Fitting a nanobody to an FHA domain

A tyrosine lies exposed on a strand of our target, an FHA domain-containing protein from Cytophagales, offering its broad ring to anything that settles there. We follow a nanobody at this site as a script introduces mutations, each set applied to the best design so far. All structures and binding effects here are computed rather than measured.

The target sequence: MKIVTVGRSAENNIILFDDKVSGKHASLTLTNNDEYYVQDFNSTNGTYVNDHKISNEPFRLMPQDVVKVGQTIIPWQTYLSESFKPQDTFTIKQSAEEEN

The starting nanobody: QVQLQESGGGLVQAGGSLRLSCAASGTISSINIMGWYRQAPGKEREFVATIWSSGLAFYADSVKGRFTISRDNAKNTVYLQMNSLKPEDTAVYYCAVHDLLRGSQQYWGQGTQVTVSS

Predicted starting complex, target first:
Amino acid sequence: MKIVTVGRSAENNIILFDDKVSGKHASLTLTNNDEYYVQDFNSTNGTYVNDHKISNEPFRLMPQDVVKVGQTIIPWQTYLSESFKPQDTFTIKQSAEEEN
Amino acid sequence: QVQLQESGGGLVQAGGSLRLSCAASGTISSINIMGWYRQAPGKEREFVATIWSSGLAFYADSVKGRFTISRDNAKNTVYLQMNSLKPEDTAVYYCAVHDLLRGSQQYWGQGTQVTVSS
């Protein structure tokens, strides 16, 4: 089972520099049955799958689903891939928007 | 600072049943995954079953229909009801907890021996 946490605070595996992201925002999970899940941690601005806001219950992802955390679309498939190591934190989202 | 206490292991005849329990003490966040893994002599530890604090449960194919995982969120306790036991189920069974609000921090119990005689 692989678990990747996403949020603005430093304790997350993926740290996002997005003002609309909560400190502890969501988790991504690859289960032992090879199923993908996202779970929102009652974040301030929500987690969205294909533009639909999810609840705080585990939500099953399909490989083509688009996941947005705050204002940031995340490459969740990459985060849950076997080659990705959670301690190798990516700073994705906010920098692209602010550069423009 | 999370401690896991397993109980309910033992010796049972093939076709029999056992119920494992694991109580977690200390501070665990309300969003977590509890589960059971097992290791037979000379083999790698393998997944048996997990249950999320939401009640969502997952099973290894080898135990589906025979084992049932459940939990009591108020007691932070996970259970494994093992029915129709086979000699191949003989292993040390380990309880595990993943605390999702604490960077997916993982905790393990010491294990309980289950032995199924033919």

At the start, the binder's CDR2 loop gathers Trp52, Leu56 and Phe58 around that target tyrosine, Tyr37. Its CDR1 and CDR3 loops cover a largely nonpolar patch formed by the target's Met1, Ile3 and Phe41.

Given leucine 56 to threonine and leucine 100 to histidine, the first candidate is expected to fall far short of the starting design in binding. Leu56 originally rests against target Tyr37, and Leu100 against target Ile3 and Phe41. The candidate cannot be placed reliably on the target. Both replacements are more polar, plausibly a poor match for these surfaces, and neither is kept.

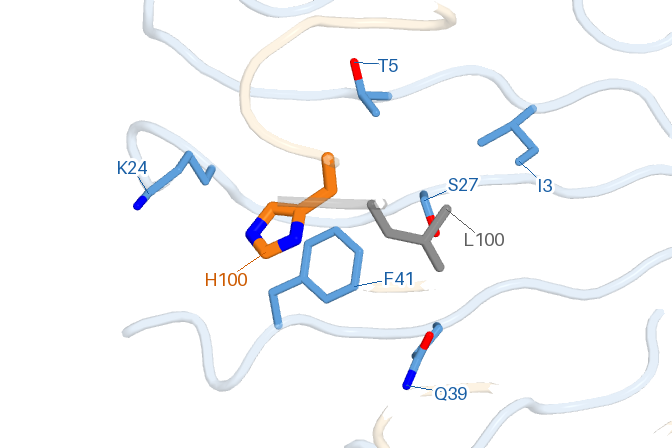
Binder leucine 100 to histidine, with the old side chain gray, the new one orange, and target residues including Ile3 and Phe41 blue. Dashes in these pictures mark polar contacts in a single prediction; the description keeps to bonds found in a majority of the models.

With tyrosine 59 to leucine and glycine 103 to asparagine in place, the target is predicted to be engaged about as well as before. Binder position 59 keeps its hydrogen bond to target Asn33, since that bond uses the backbone. Where Gly103 only grazes the target, Asn103 hydrogen bonds to its Thr5 and the backbone of its Glu11. There is no clear net gain, so the starting design stays.

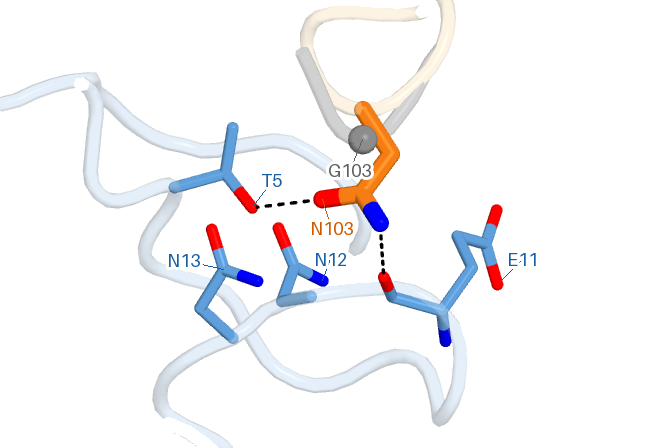
Binder glycine 103 to asparagine, near target Thr5 and Glu11.

Carrying serine 54 to asparagine and phenylalanine 58 to asparagine, the binder forms a far weaker predicted interaction than the best design so far. Asn54 stays against target Pro58 and adds a hydrogen bond to target Glu57, while binder Thr50 picks up target Met1. But where Phe58 spans the target's Thr31, Asn33 and Tyr37, Asn58 reaches only Thr31. Losing the ring probably outweighs the additions.

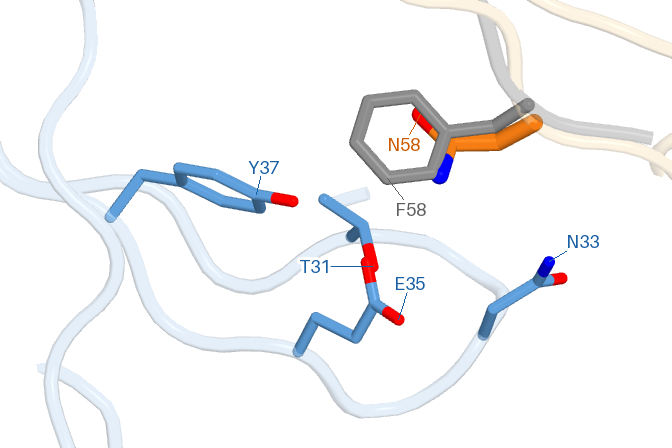
Binder phenylalanine 58 to asparagine, near target Thr31, Asn33 and Tyr37.

One would expect the candidate with phenylalanine 58 to methionine, histidine 98 to valine and leucine 101 to lysine to bind far more weakly. It gives up the Phe58 ring, the histidine lying against target Met1 and Ile3, and the leucine against target Phe41. No dependable bound structure emerges, and the blame cannot be divided.

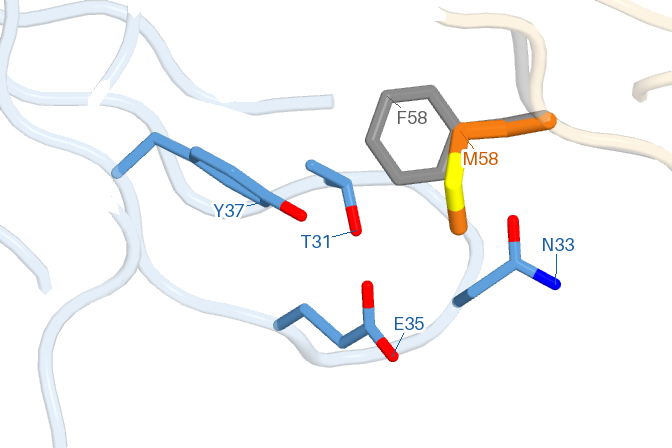
Binder phenylalanine 58 to methionine, overlaid on the earlier pose near target Thr31 and Tyr37.

Given tryptophan 52 to phenylalanine, serine 104 to glycine and glutamine 106 to lysine, the candidate is expected to surpass the best design so far in binding. The smaller Phe52 keeps target Thr29 and Pro58 but lets go of Tyr37, and Gly104 only brushes target Ile3, where serine sat snugly. Lys106 newly meets target Glu97, an attractive pairing of charges, and binder Leu101 now also leans on target Lys24. CDR3 may be settling more comfortably, though no single mutation can claim the gain. All three are carried forward.

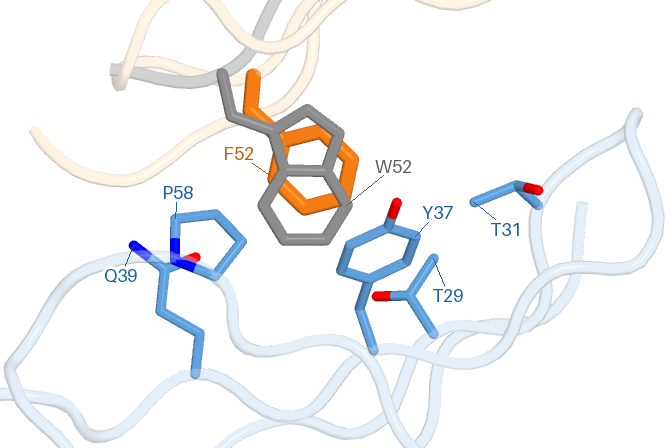
Binder tryptophan 52 to phenylalanine, near target Thr29, Tyr37 and Pro58.

With phenylalanine 58 to threonine, glutamine 105 to serine and tyrosine 107 to tryptophan in place, modelled binding is worse than for this updated design. Thr58 holds target Thr31 but loses Asn33 and Tyr37, although binder Phe52 now reaches that tyrosine. Ser105 and Trp107 merely skim the target's tail, replacing residues that also had little contact. The missing ring at 58 is again the likely cost.

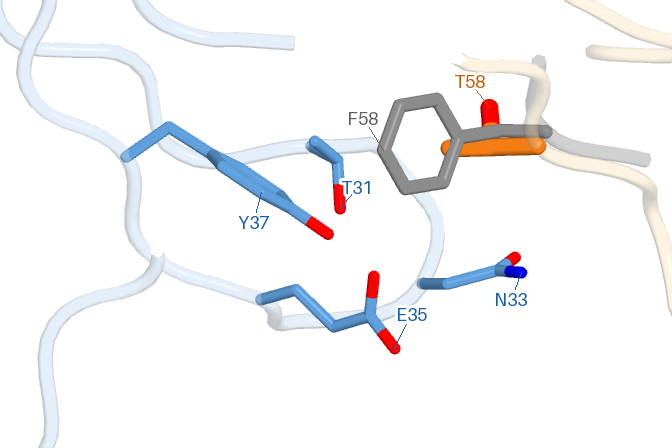
Binder phenylalanine 58 to threonine, near target Thr31, Asn33 and Tyr37.

Carrying leucine 101 to glycine, arginine 102 to serine and glycine 104 to tyrosine, the binder has a far weaker computed interaction and no convincing placement. Arg102 has no steady contact to lose, but Gly101 removes the side chain that meets target Lys24 and Phe41. A bulky tyrosine at 104 may also crowd the target's Ile3 and Thr5.

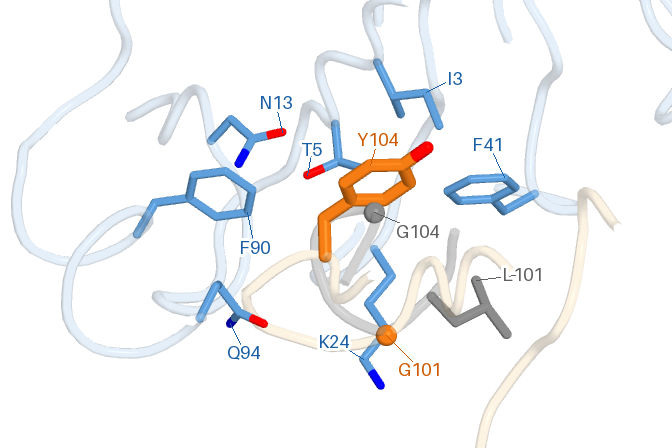
Binder glycine 104 to tyrosine and leucine 101 to glycine, overlaid on the earlier pose near target Ile3, Lys24 and Phe41.

One would expect phenylalanine 52 to leucine, leucine 100 to phenylalanine and glycine 104 to threonine together to weaken binding greatly. The binder loses a flat ring beside target Thr29 and Pro58 and gains bulk near target Ile3. Its new contacts are uncertain, but the result suggests that shape matters as well as greasiness.

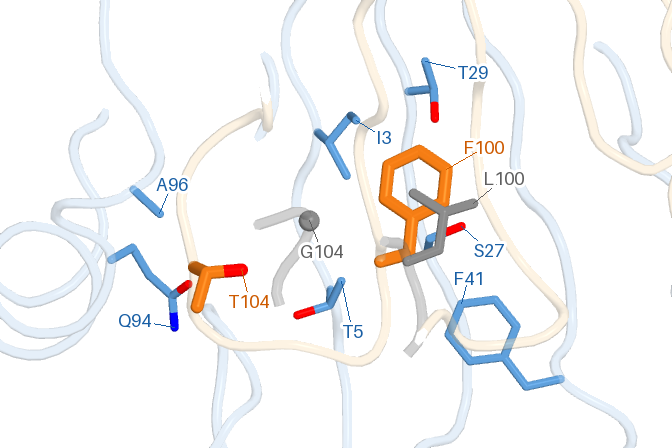
Binder leucine 100 to phenylalanine and glycine 104 to threonine, overlaid on the earlier pose near target Ile3, Thr5 and Phe41.

Given isoleucine 33 to valine and serine 54 to arginine, the candidate is expected to bind far less well than the best design so far. Val33 still meets target Met1, and Arg54 keeps target Pro58 while adding a salt bridge to target Glu57. These contacts do not explain the drop.

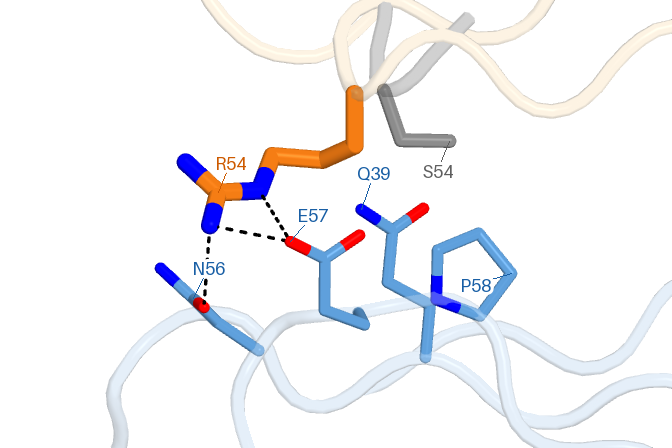
Binder serine 54 to arginine, near target Glu57 and Pro58.

With isoleucine 33 to leucine and serine 54 to asparagine in place, the target is predicted to be engaged less well. Leu33 shifts from target Met1 to Ile3, and binder His98 loses Met1 as well. Meanwhile, binder Thr50 gains Met1 and Phe52 gains target Tyr37. Asn54 again hydrogen bonds to target Glu57 without a net benefit, perhaps because exposed polar groups are already well served by water.

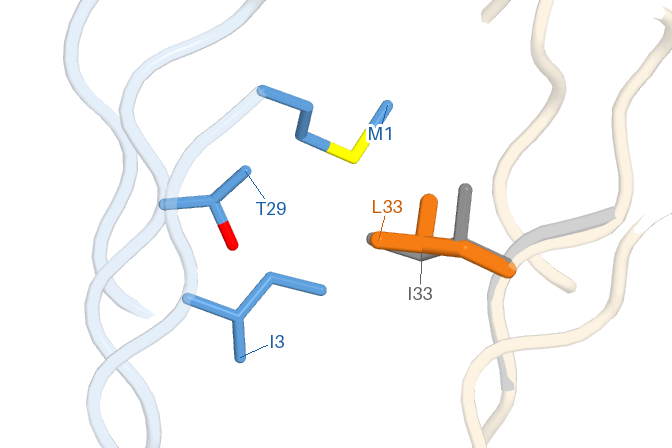
Binder isoleucine 33 to leucine, near target Met1 and Ile3.

Carrying serine 54 to alanine and leucine 101 to asparagine, the binder forms a far weaker modelled interaction, with no trustworthy bound arrangement. Alanine removes only a hydroxyl beside target Pro58, whereas asparagine puts a polar amide where leucine covered target Lys24 and Phe41. The latter looks more costly, though neither is tested alone.

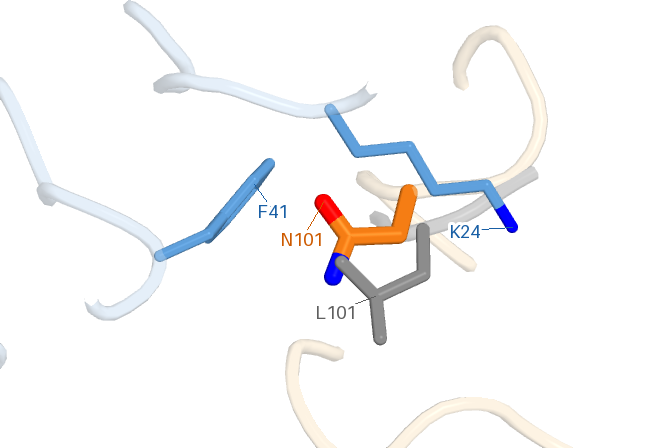
Binder leucine 101 to asparagine, overlaid on the earlier pose near target Lys24 and Phe41.

One would expect the candidate with phenylalanine 52 to tyrosine and phenylalanine 58 to glycine to bind much more weakly than the best design so far. Tyr52 retains target Pro58 but loses Thr29. Gly58, with no side chain, abandons target Thr31 and Tyr37 and scarcely reaches Asn33. A new contact between binder Thr50 and target Met1 apparently cannot make up for this thinner coverage.

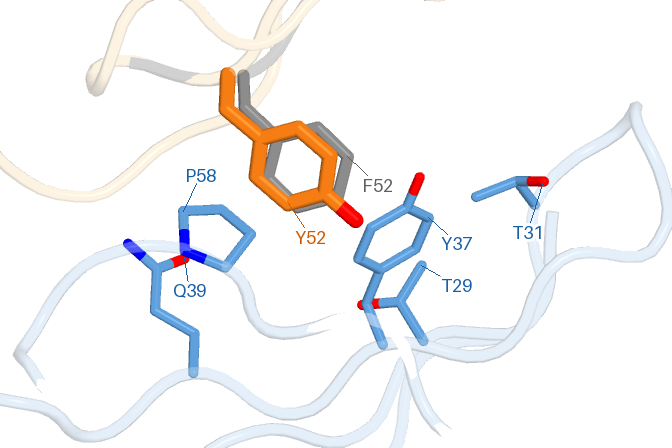
Binder phenylalanine 52 to tyrosine, near target Thr29, Tyr37 and Pro58.

Given phenylalanine 52 to tryptophan, histidine 98 to asparagine and glutamine 105 to lysine, predicted binding falls far short, and the binder's position is unresolved. Tryptophan fitted at 52 in the starting design, and Gln105 only grazes target Gln94. Suspicion therefore falls on losing the His98 ring from target Met1 and Ile3.

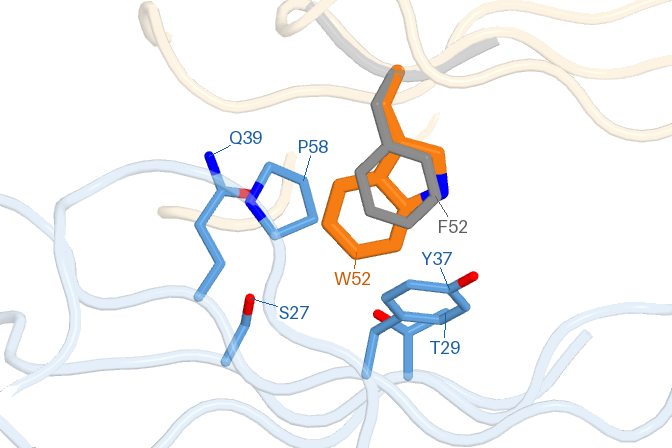
Binder phenylalanine 52 to tryptophan, overlaid on the earlier pose near target Thr29, Tyr37 and Pro58.

With serine 29 to glycine and glutamine 105 to lysine in place, the target is predicted to be engaged better than by the best design so far. Binder position 29, in CDR1, has no lasting target contact before or after, and Lys105 gives up the faint touch on target Gln94. The contacts offer no explanation for the gain. Both mutations are carried forward.

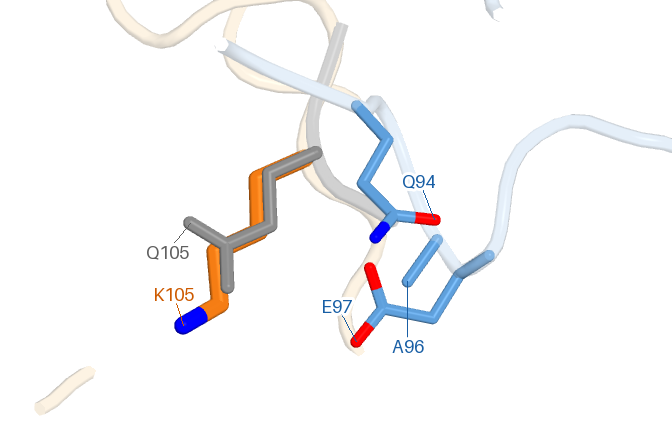
Binder glutamine 105 to lysine, near target Gln94, Ala96 and Glu97.

Carrying histidine 98 to alanine, leucine 100 to arginine and glycine 103 to arginine, the binder forms a far weaker predicted interaction than that new design, and finds no clear seat. The side chains covering target Met1, Ile3 and Phe41 from positions 98 and 100 are gone. Long, charged arginines probably suit this nonpolar patch and its rim poorly.

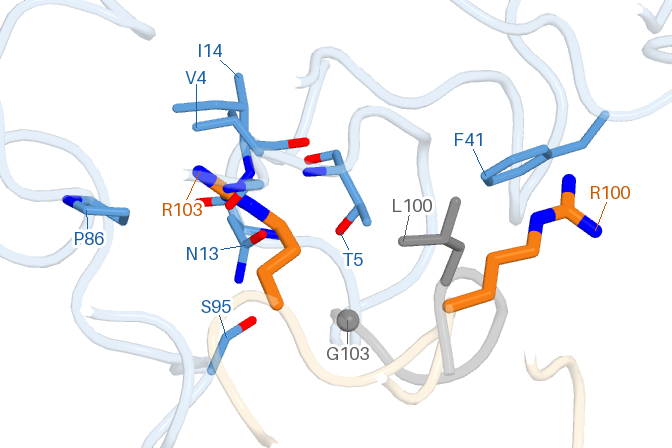
Binder leucine 100 to arginine and glycine 103 to arginine, overlaid on the earlier pose near target Ile3, Asn13 and Phe41.

One would expect phenylalanine 52 to tyrosine, tyrosine 59 to phenylalanine and glycine 104 to serine to give much weaker binding. The new contacts cannot be read with confidence. Binder position 59 bonds to target Asn33 through its backbone, and serine occupied 104 at the start, so the added hydroxyl at 52, near target Thr29 and Pro58, is a reasonable suspect.

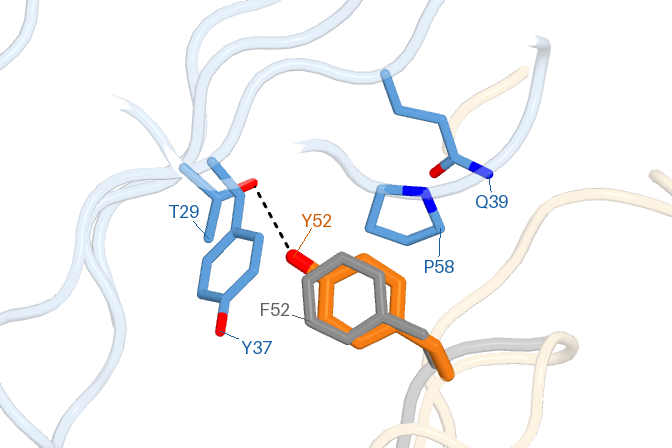
Binder phenylalanine 52 to tyrosine, beside target Thr29, Gln39 and Pro58.

Given leucine 101 to glycine and lysine 106 to serine, the candidate is expected to trail the best design so far by a wide margin, with no reliable binding geometry. By now Lys106 has no steady target contact, which points to the loss of leucine against target Lys24 and Phe41 as the likelier cause.

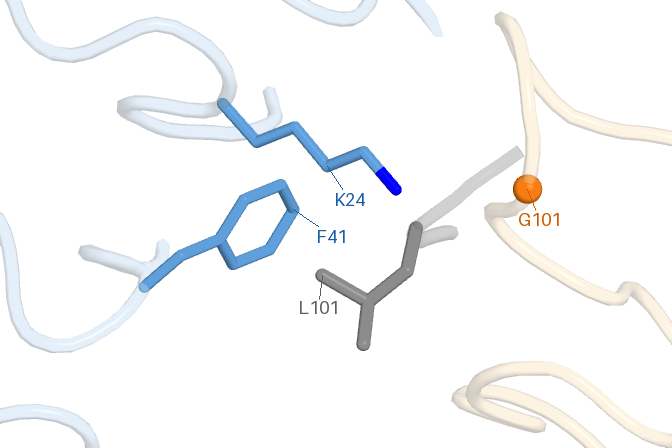
Binder leucine 101 to glycine, overlaid on the earlier pose near target Lys24 and Phe41.

With phenylalanine 52 to tryptophan, glycine 104 to alanine and lysine 105 to glutamine in place, computed binding is about the same. Trp52 adds target Tyr37 to Thr29 and Pro58, Ala104 sits more firmly against target Ile3, and position 105 remains free of steady contact. Tryptophan thus seems acceptable at 52, but the mutations bring no clear advantage and are not kept.

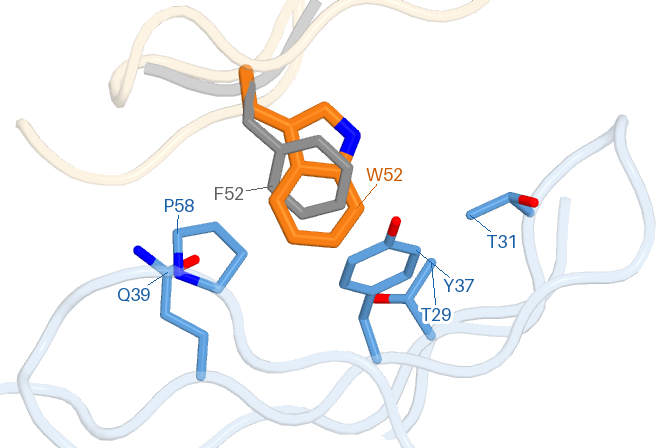
Binder phenylalanine 52 to tryptophan, near target Thr29, Tyr37 and Pro58.

Carrying leucine 56 to valine and lysine 106 to phenylalanine, the binder forms a far weaker predicted interaction and cannot be positioned with any certainty. Leu56 lies against target Tyr37 and Pro58, which the shorter valine may fail to reach. Trading a charge for a greasy ring at 106 could also contribute.

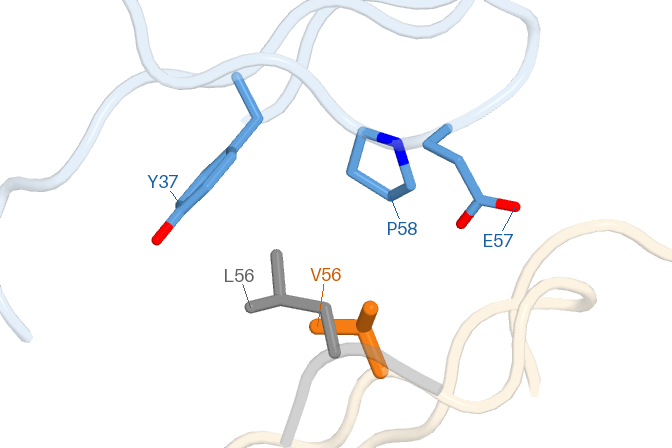
Binder leucine 56 to valine, overlaid on the earlier pose near target Tyr37 and Pro58.

The best design overall combines serine 29 to glycine, tryptophan 52 to phenylalanine, serine 104 to glycine, glutamine 105 to lysine and glutamine 106 to lysine. It is predicted to bind far better than the start, with a confidently modelled interface.

Its sequence: QVQLQESGGGLVQAGGSLRLSCAASGTIGSINIMGWYRQAPGKEREFVATIFSSGLAFYADSVKGRFTISRDNAKNTVYLQMNSLKPEDTAVYYCAVHDLLRGGKKYWGQGTQVTVSS

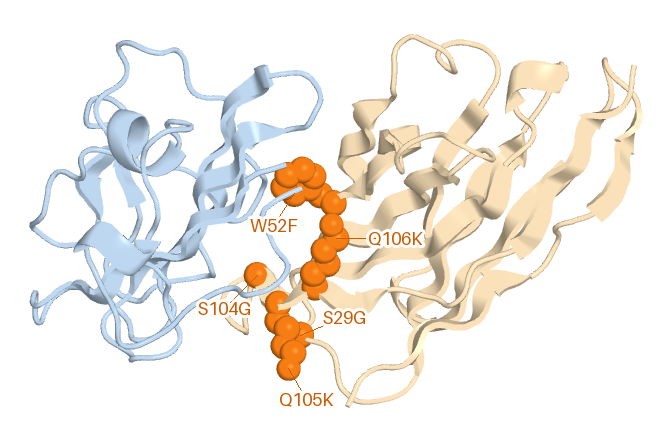
The whole final complex, with the target pale blue, the binder pale orange and side chains that differ from the start as orange spheres.

What does this target want? Because the mutations come in groups, lessons about single positions are inferences. In the binder's CDR2, the predictions favor phenylalanine at 58, leucine at 56 and phenylalanine or tryptophan at 52, covering the target from Thr29 and Thr31 across Tyr37 to Pro58. A small serine suits 54, and 59 contributes through its backbone. Over the target's Met1, Ile3, Lys24 and Phe41, they favor the binder's aliphatic Ile31, Ile33, Leu100 and Leu101, along with the ring of His98.

The predicted gains come with that core largely intact, in candidates that include glycines at binder positions 29 and 104 and lysines at 105 and 106. The predictions disfavor removing the rings at 58 and 98, shortening the contact leucines or making them polar, placing tyrosine at 52, and disturbing nonpolar packing in exchange for an extra hydrogen bond or salt bridge.